# A minibinder against a Thermoplasmata phosphatase-domain protein

An arginine on a loop stood out at this binding site, beside a helix with exposed nonpolar side chains. It belonged to the target, a phosphotyrosine protein phosphatase I domain-containing protein from Thermoplasmata.

Target sequence: MAKKSAKKMRVLFVDEKNDTTSQLAEHYANSLFGDRCEAFSAGPKHDIVDCEMISVAYMSGEDLRKQVSKDFKDEYGLLPRDGEFDYVVFLLKSVYDEWAPRTPWQGRQILADLGGIKDYEYTDDKELMEAYQMLMAKVRGWVSDNIGDAERLKAAVSA

Starting 83-residue minibinder: SDEELIDEMVRRFKESMPPERRAEFEADEPEYRERRLRFMRRWRGYLGREPLLSILGQLVLLNPEEREQFEAIAEEVYDEFFN

The predicted pose of the binder on its target:
């Protein structure tokens, strides 16, 4: 038989409210690398998942309607119960600086300061859609480059 | 109007809740109502009915089970307003 399949790598993506950027990262990691990666997302706070993001994604053929925003309490039990991950990826420097020393989740920590939708300006619906598409491309690019490359991912671990 | 449509959907959804859950829902209602109205104004011209109503359910609640219940109610109310 083929050599034993390795356990899927568990990755947790973290930003402030788990409503936009971390949801995108979770989605792309699972959709692009789901055969070897099991991705999750959370934040120190939660909010309604970004409905503009869901709408723009839906128009592009990607369905994010089942996504759930989670804070560290994980009220609905959607994160692994053991709280253990191979990697915990912080998507905002401010969240990393404040929460990396004291999250309830264990794992090798990475700072990937990708930002969020607030980094983009728009004045009408077309520019809003373009802003989300730019953020999506940025997040998808990071996930493709890093989740898809075990050596690159290991090298990204913070000191 | 979109306000009347959404307000009726929420009214029926609240009637379907146990009293203690209803009180929790109402505590956040003013902020979420404004988000729902903004969403509807922006997206009703771009999305079909089904995605529009299902994403609207996201704007009501963080609880996945309640989203499904809201979506069913929203479909019924939508039919009554437009059929």
């Amino acid at each position: 038989m083929a050599k034993k399949s390795a356990k899927k790598m568990r990755v947790l993506f973290v930003d402030e409210k788990n409503d936009t950027t971390s949801q995108l990262a979770e989605h792309y990691a699972n959709s692009l690398f789901g055969d070897r990666c099991e991705a999750f997302s959370a934040g120190p706070k939660h909010d309604i998942v970004d409905c503009e993001m869901i709408s723009v994604a839906y128009m592009s053929g990607e369905d994010l309607r089942k996504q759930v925003s989670k804070d560290f309490k994980d009220e609905y039990g959607l994160l692994p119960r053991d709280g253990e991950f191979d990697y915990v990826v912080f998507l905002l420097k401010s969240v990393y600086d404040e929460w990396a020393p004291r999250t309830p989740w264990q794992g090798r920590q990475i700072l990937a300061d990708l930002g969020g939708i607030k980094d983009y300006e728009y004045t009408d619906d077309k520019e809003l859609m373009e802003a989300y598409q730019m953020l999506m491309a940025k997040v998808r690019g990071w996930v493709s480059d890093n989740i898809g490359d075990a050596e690159r991912l290991k090298a990204a671990v913070s000191a | 109007s979109d306000e009347e449509l959404i307000d009726e959907m929420v009214r029926r959804f609240k009637e379907s809740m146990p009293p203690e859950r209803r009180a929790e829902f109402e505590a956040d209602e003013p902020e979420y109502r404004e988000r729902r109205l903004r969403f509807m104004r922006r997206w009703r011209g771009y999305l079909g009915r089904e995605p529009l109503l299902s994403i609207l359910g996201q704007l009501v609640l963080l609880n996945p089970e309640e989203r499904e219940q809201f979506e069913a109610i929203a479909e019924e109310v939508y039919d009554e307003f437009f059929n």

All structures and binding effects described here were computed, not measured.

That arginine, target R65, initially met E50, S54, I55 and Q58 on the binder's third helix, while the binder's second helix ran from target I48 to M129. Each new design was compared with the best so far, the working design, and its mutations were carried forward only if predicted binding improved.

## Around target I48, R65 and Y76

After Y32W and L59F, the binder was predicted to match the starting design in affinity. On helix 2, tryptophan lay against target I48 as tyrosine had. In the loop after helix 3, phenylalanine kept leucine's contact with target C51 and also reached I48. The extra nonpolar surface brought no evident benefit.

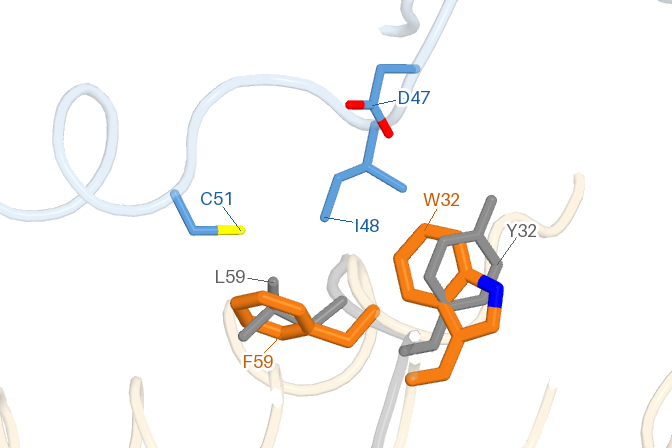
Y32W and L59F near target D47, I48 and C51, with old side chains gray, new ones orange and target residues blue. The close-ups each come from a single predicted structure, whose polar contacts are dashed; the text follows the consensus of the predictions, so the two can differ.

The E50Q and V60A variant was a keeper, predicted to bind better, and became the working design. Binder position 50 traded its salt bridge with target R65 for a hydrogen bond. Loop residue A60 grazed target I48, where valine had made no lasting contact. These small changes did not explain the gain, and neither mutation could be credited alone.

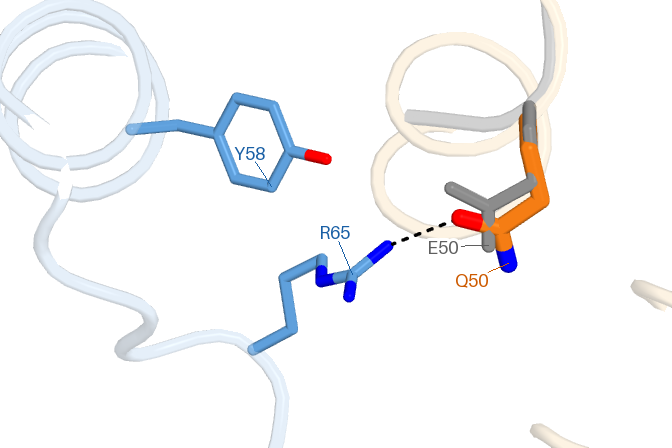
E50Q beside target Y58 and R65.

For N63G with P64N, the modelled interface bound about as well as the working design. At the entrance to helix 4, glycine replaced packing against target Y76 with a backbone hydrogen bond. Proline had brushed target V68, whereas asparagine lay against K66 and bonded to its backbone. Binder E24 also came near target E75, and their repulsion may have offset the new bonds.

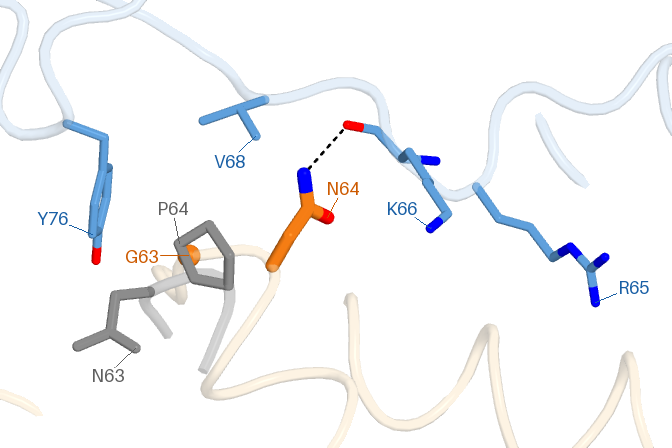
N63G and P64N with target R65, K66, V68 and Y76.

Against the working design, L47V with L61A came out far worse in predicted binding. Loop position 47 touched the target only lightly either way. Binder L61, however, had covered target H46, D47 and I48, and alanine held none of them. Uncovering that patch probably hurt, though binder S54 also lost its hydrogen bond to target R65.

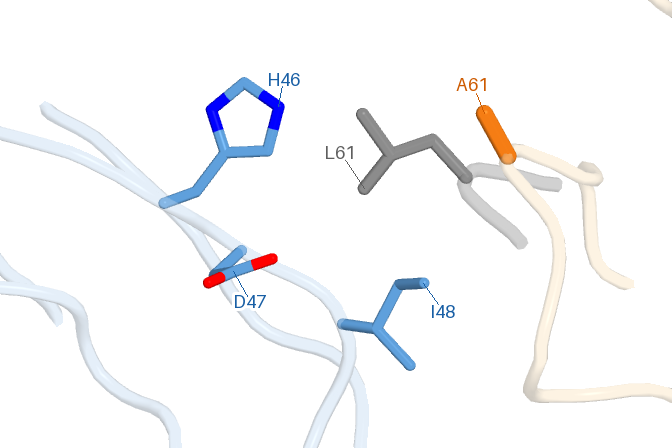
L61A beside target H46, D47 and I48.

## Helix 3 and its neighbours

After S54V and L62F, the binder showed a large predicted loss of affinity. Valine still met target R65 but lacked serine's hydroxyl for hydrogen bonding, and binder Q50 and I55 lost their hold on that arginine too. In the loop, phenylalanine rested on target H46 and Y76, where leucine had only skimmed Y76. The disturbance around the arginine may have outweighed this added packing.

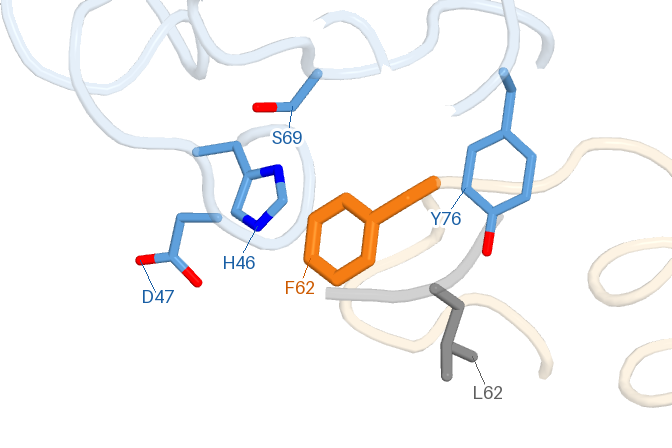
L62F near target H46, D47, S69 and Y76, with the old binder overlaid on the new pose.

The I55K and L59E variant was dropped, with far worse predicted binding. Binder I55 had nestled against target C51, I54 and R65, and binder L59 against C51. Neither replacement could be placed reliably. A plausible cause was the cost of stripping water from charged groups on a largely nonpolar patch.

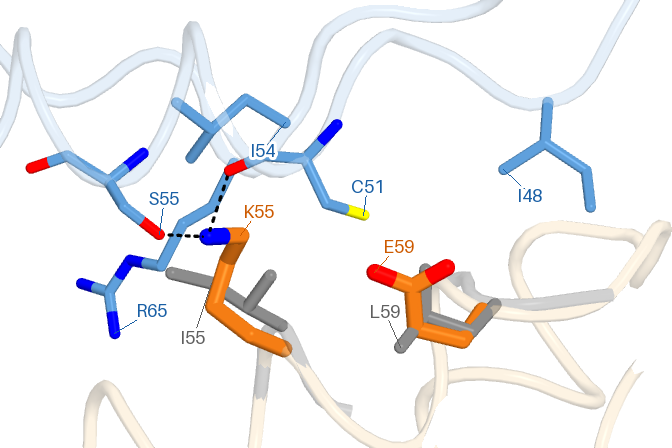
I55K and L59E with target I48, C51, I54, S55 and R65.

For R35K with P51L, the modelled interface bound far worse. Lysine on helix 2 gave up arginine's contact with target I48. Leucine kept proline's contact with target Y58 and reached R65, which parted from binder Q50 and I55. The larger side chain may have crowded the arginine away from its partners.

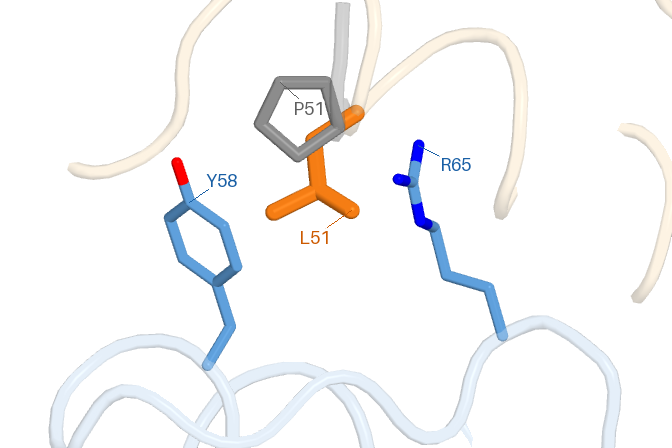
P51L beside target Y58 and R65.

Compared with the working design, I55W with L61Y was computed to bind far worse. Tryptophan reached target Y58 but left C51. Tyrosine abandoned target D47 and I48 for S69 and Y76, bonding to the S69 backbone. Binder S54 also lost its bond to target R65. Both rings seemed too bulky for the spaces that branched side chains had filled.

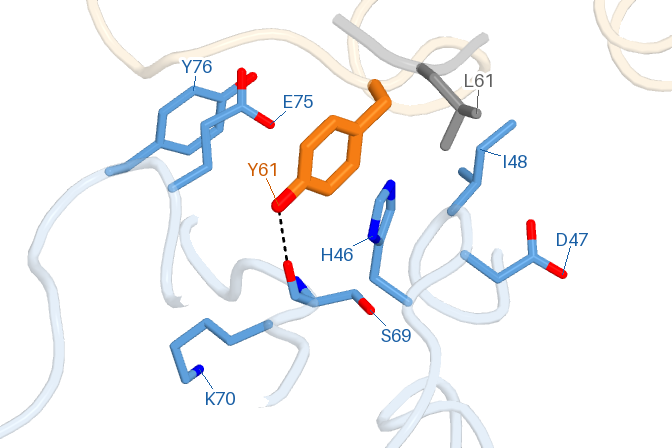
L61Y among target H46, D47, I48, S69 and Y76.

## Target E52 and the H46–I48 loop

After W43Q and P64D, predicted affinity fell sharply. On helix 2, glutamine preserved tryptophan's hydrogen bond to target E52 and added one to S55, but lost V56, M59 and M129. Polar bonds apparently could not replace a broad ring on that nonpolar surface. Aspartate at binder position 64 lost proline's slight touch on target V68 and may also have contributed.

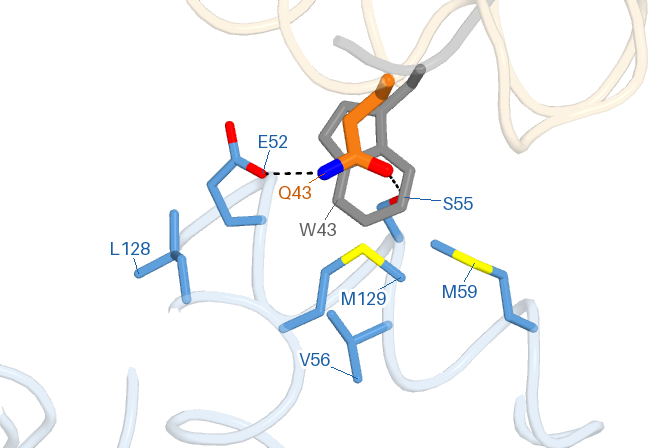
W43Q with target E52, S55, V56, M59 and M129.

The Q50D and L61I variant brought neither gain nor loss in predicted binding. The short aspartate only brushed target R65, to which glutamine had hydrogen-bonded. Isoleucine covered target H46, D47 and I48 just as leucine had, suggesting that this patch accepted either shape of medium-sized nonpolar side chain.

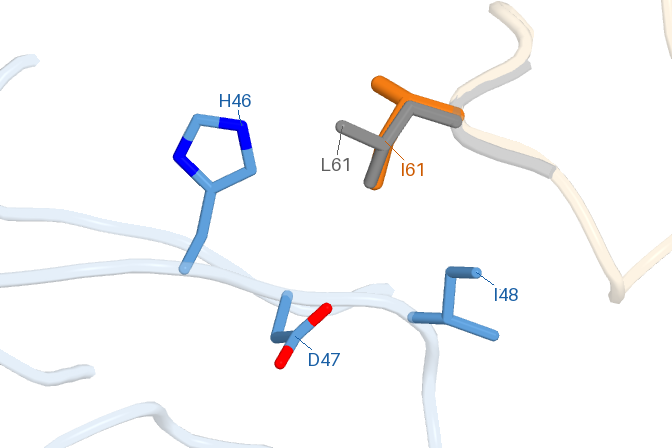
L61I beside target H46, D47 and I48.

For R42Y with R67Y, the interface was predicted to bind far worse. Binder R42, on helix 2, had formed salt bridges with target E52 and D125, which neutral tyrosine scarcely reached. On helix 4, position 67 exchanged a hydrogen bond to the target's Q67 backbone for a glancing contact with R65. Losing the charge pairing was a likely cause, though not an isolated one.

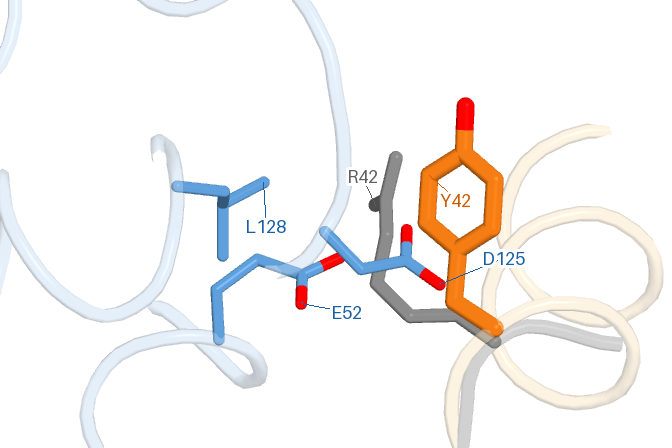
R42Y near target E52, D125 and L128.

## Along the target helix from C51 to M59

Set against the working design, Q58H with L59G gave better predicted binding, and both were carried forward. Histidine kept glutamine's bond to the target's R65 backbone while its packing shifted from R65 to I54. Glycine gave up target C51 and merely grazed I48, and binder P64 settled onto target V68. Glycine's flexibility may have let the loop sit more comfortably, but the histidine could equally have been responsible.

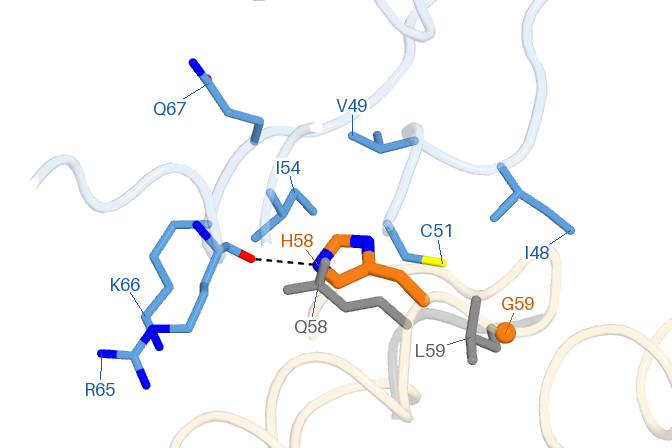
Q58H and L59G among target I48, C51, I54 and R65.

After R35W and A60V, the binder was expected to lose much affinity relative to this new working design. Position 35 moved its contact from target I48 to C51, valine skimmed target I48 as alanine had, and binder P64 slipped off target V68. The contacts did not account for so large a loss.

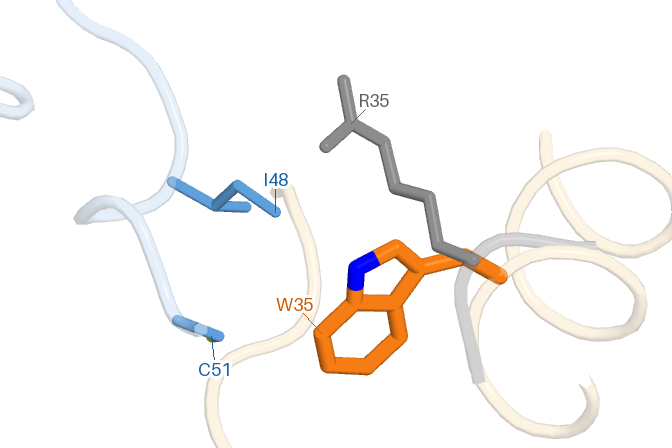
R35W near target I48 and C51.

The W43F and A60H variant was discarded, predicted to bind worse. Phenylalanine retained tryptophan's packing, including on target V56, M59 and M129, but had no ring NH to donate to E52. Histidine, like alanine, only brushed target I48. Together with the larger loss in the W43Q design, this suggested that both tryptophan's surface and its hydrogen bond mattered.

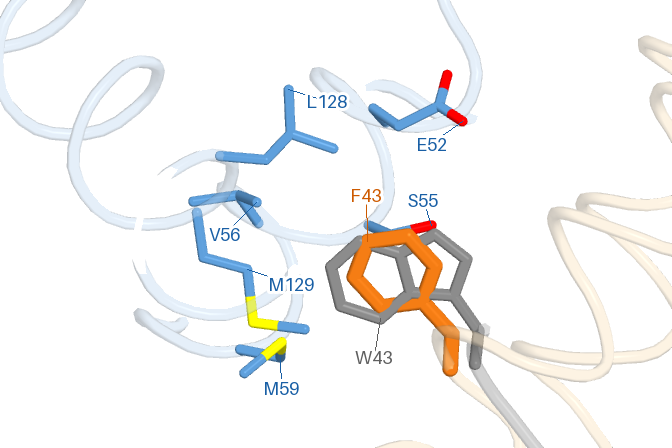
W43F with target E52, S55, V56, M59 and M129.

For F39H with Q50E, the modelled interface bound better, and this became the working design. On helix 2, histidine left phenylalanine's place against target C51 and lightly touched S55. Glutamate restored the salt bridge to target R65, while binder W43, L47 and I55 gained packing on target L128, Y58 and S55, respectively. Because an earlier gain had accompanied the reverse mutation, E50Q, the salt bridge alone was an uncertain explanation.

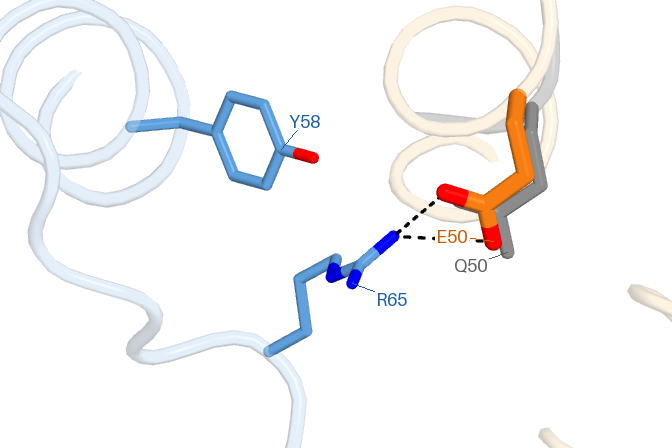
Q50E beside target Y58 and R65.

## Nonpolar patches and their charged borders

Relative to that working design, M9I with L61K was computed to bind worse. Position 9, on helix 1, made no stable target contact in either form. Lysine stayed against target D47 but lost I48, again consistent with a preference for a medium-sized nonpolar residue at binder position 61.

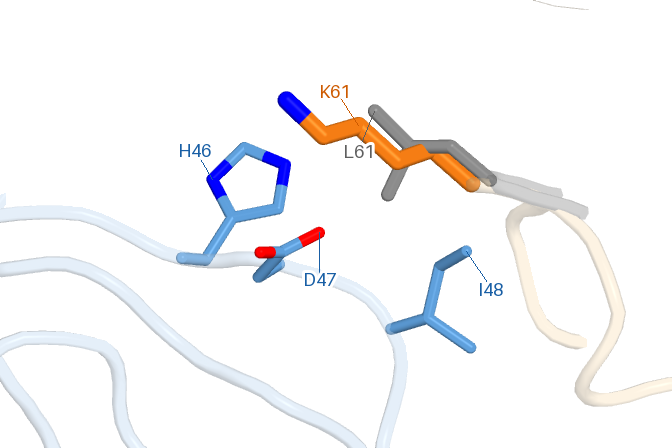
L61K beside target H46, D47 and I48.

After I55E and R67W, the binder showed a steep drop in predicted affinity. Glutamate held target I54 but lost C51, S55 and R65. Tryptophan leaned on target R65 and K66, which arginine had only skimmed. As with I55K, a charge seemed poorly suited to the nonpolar seat of binder position 55.

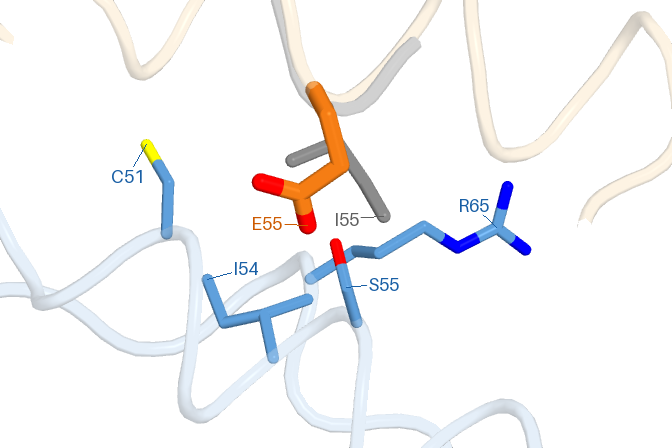
I55E among target C51, I54, S55 and R65.

The R42K and E50F variant was dropped, predicted to bind far worse. Lysine kept the salt bridge to target E52 but not to D125, suggesting that spanning both took arginine's broad charged tip. Phenylalanine also forfeited the salt bridge to target R65, so either mutation could have driven the loss.

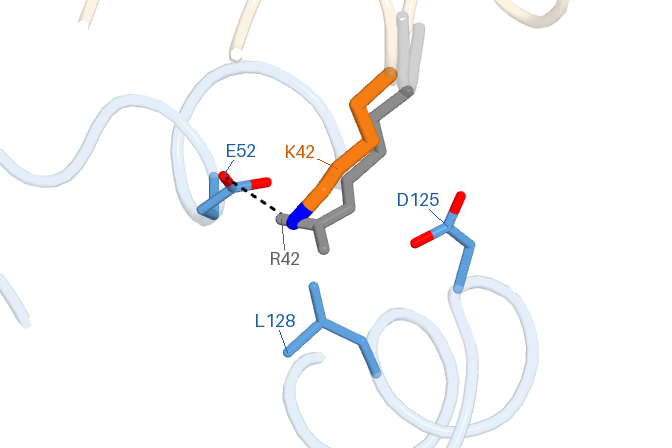
R42K near target E52, D125 and L128.

## The interface as a whole

The best design carried F39H, Q58H, L59G and V60A, with position 50 back at glutamate. It was predicted to bind far better than the start, with a confidently modelled interface.

Final sequence: SDEELIDEMVRRFKESMPPERRAEFEADEPEYRERRLRHMRRWRGYLGREPLLSILGHGALLNPEEREQFEAIAEEVYDEFFN

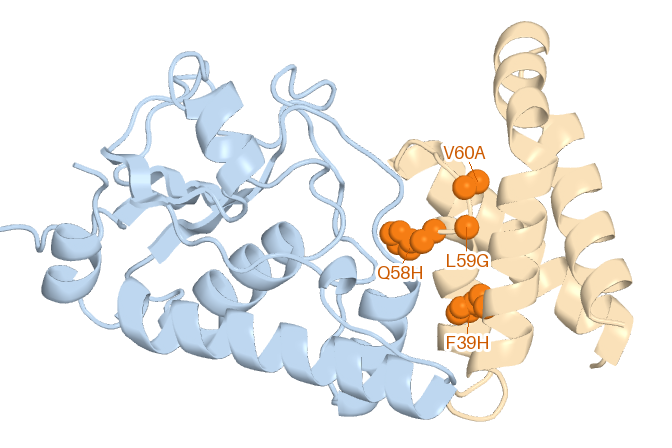
The final complex, with the target pale blue, the binder pale orange and side chains that differ from the start as orange spheres.

Mutations came in pairs, so the preferences of single positions remained inferences. On binder helix 2, the predictions favored arginine at 42 to bridge target E52 and D125, and tryptophan at 43 to bond to E52 while covering the target's V56, M59 and M129. They favored branched nonpolar residues elsewhere: isoleucine at 55 against target C51 and I54, and leucine or isoleucine at 61 against target D47 and I48.

Around target R65, the favored binders offered glutamate or glutamine at 50, a compact proline at 51, serine's hydroxyl at 54, and histidine at 58 to reach the target backbone. Small residues at binder loop positions 59 and 60 accompanied gains. The predictions disfavored charge or large rings at 55 and 61, shrinking 43 or 61, replacing the arginines at 35 and 42, and adding packing at the expense of the hydrogen bonds to target R65.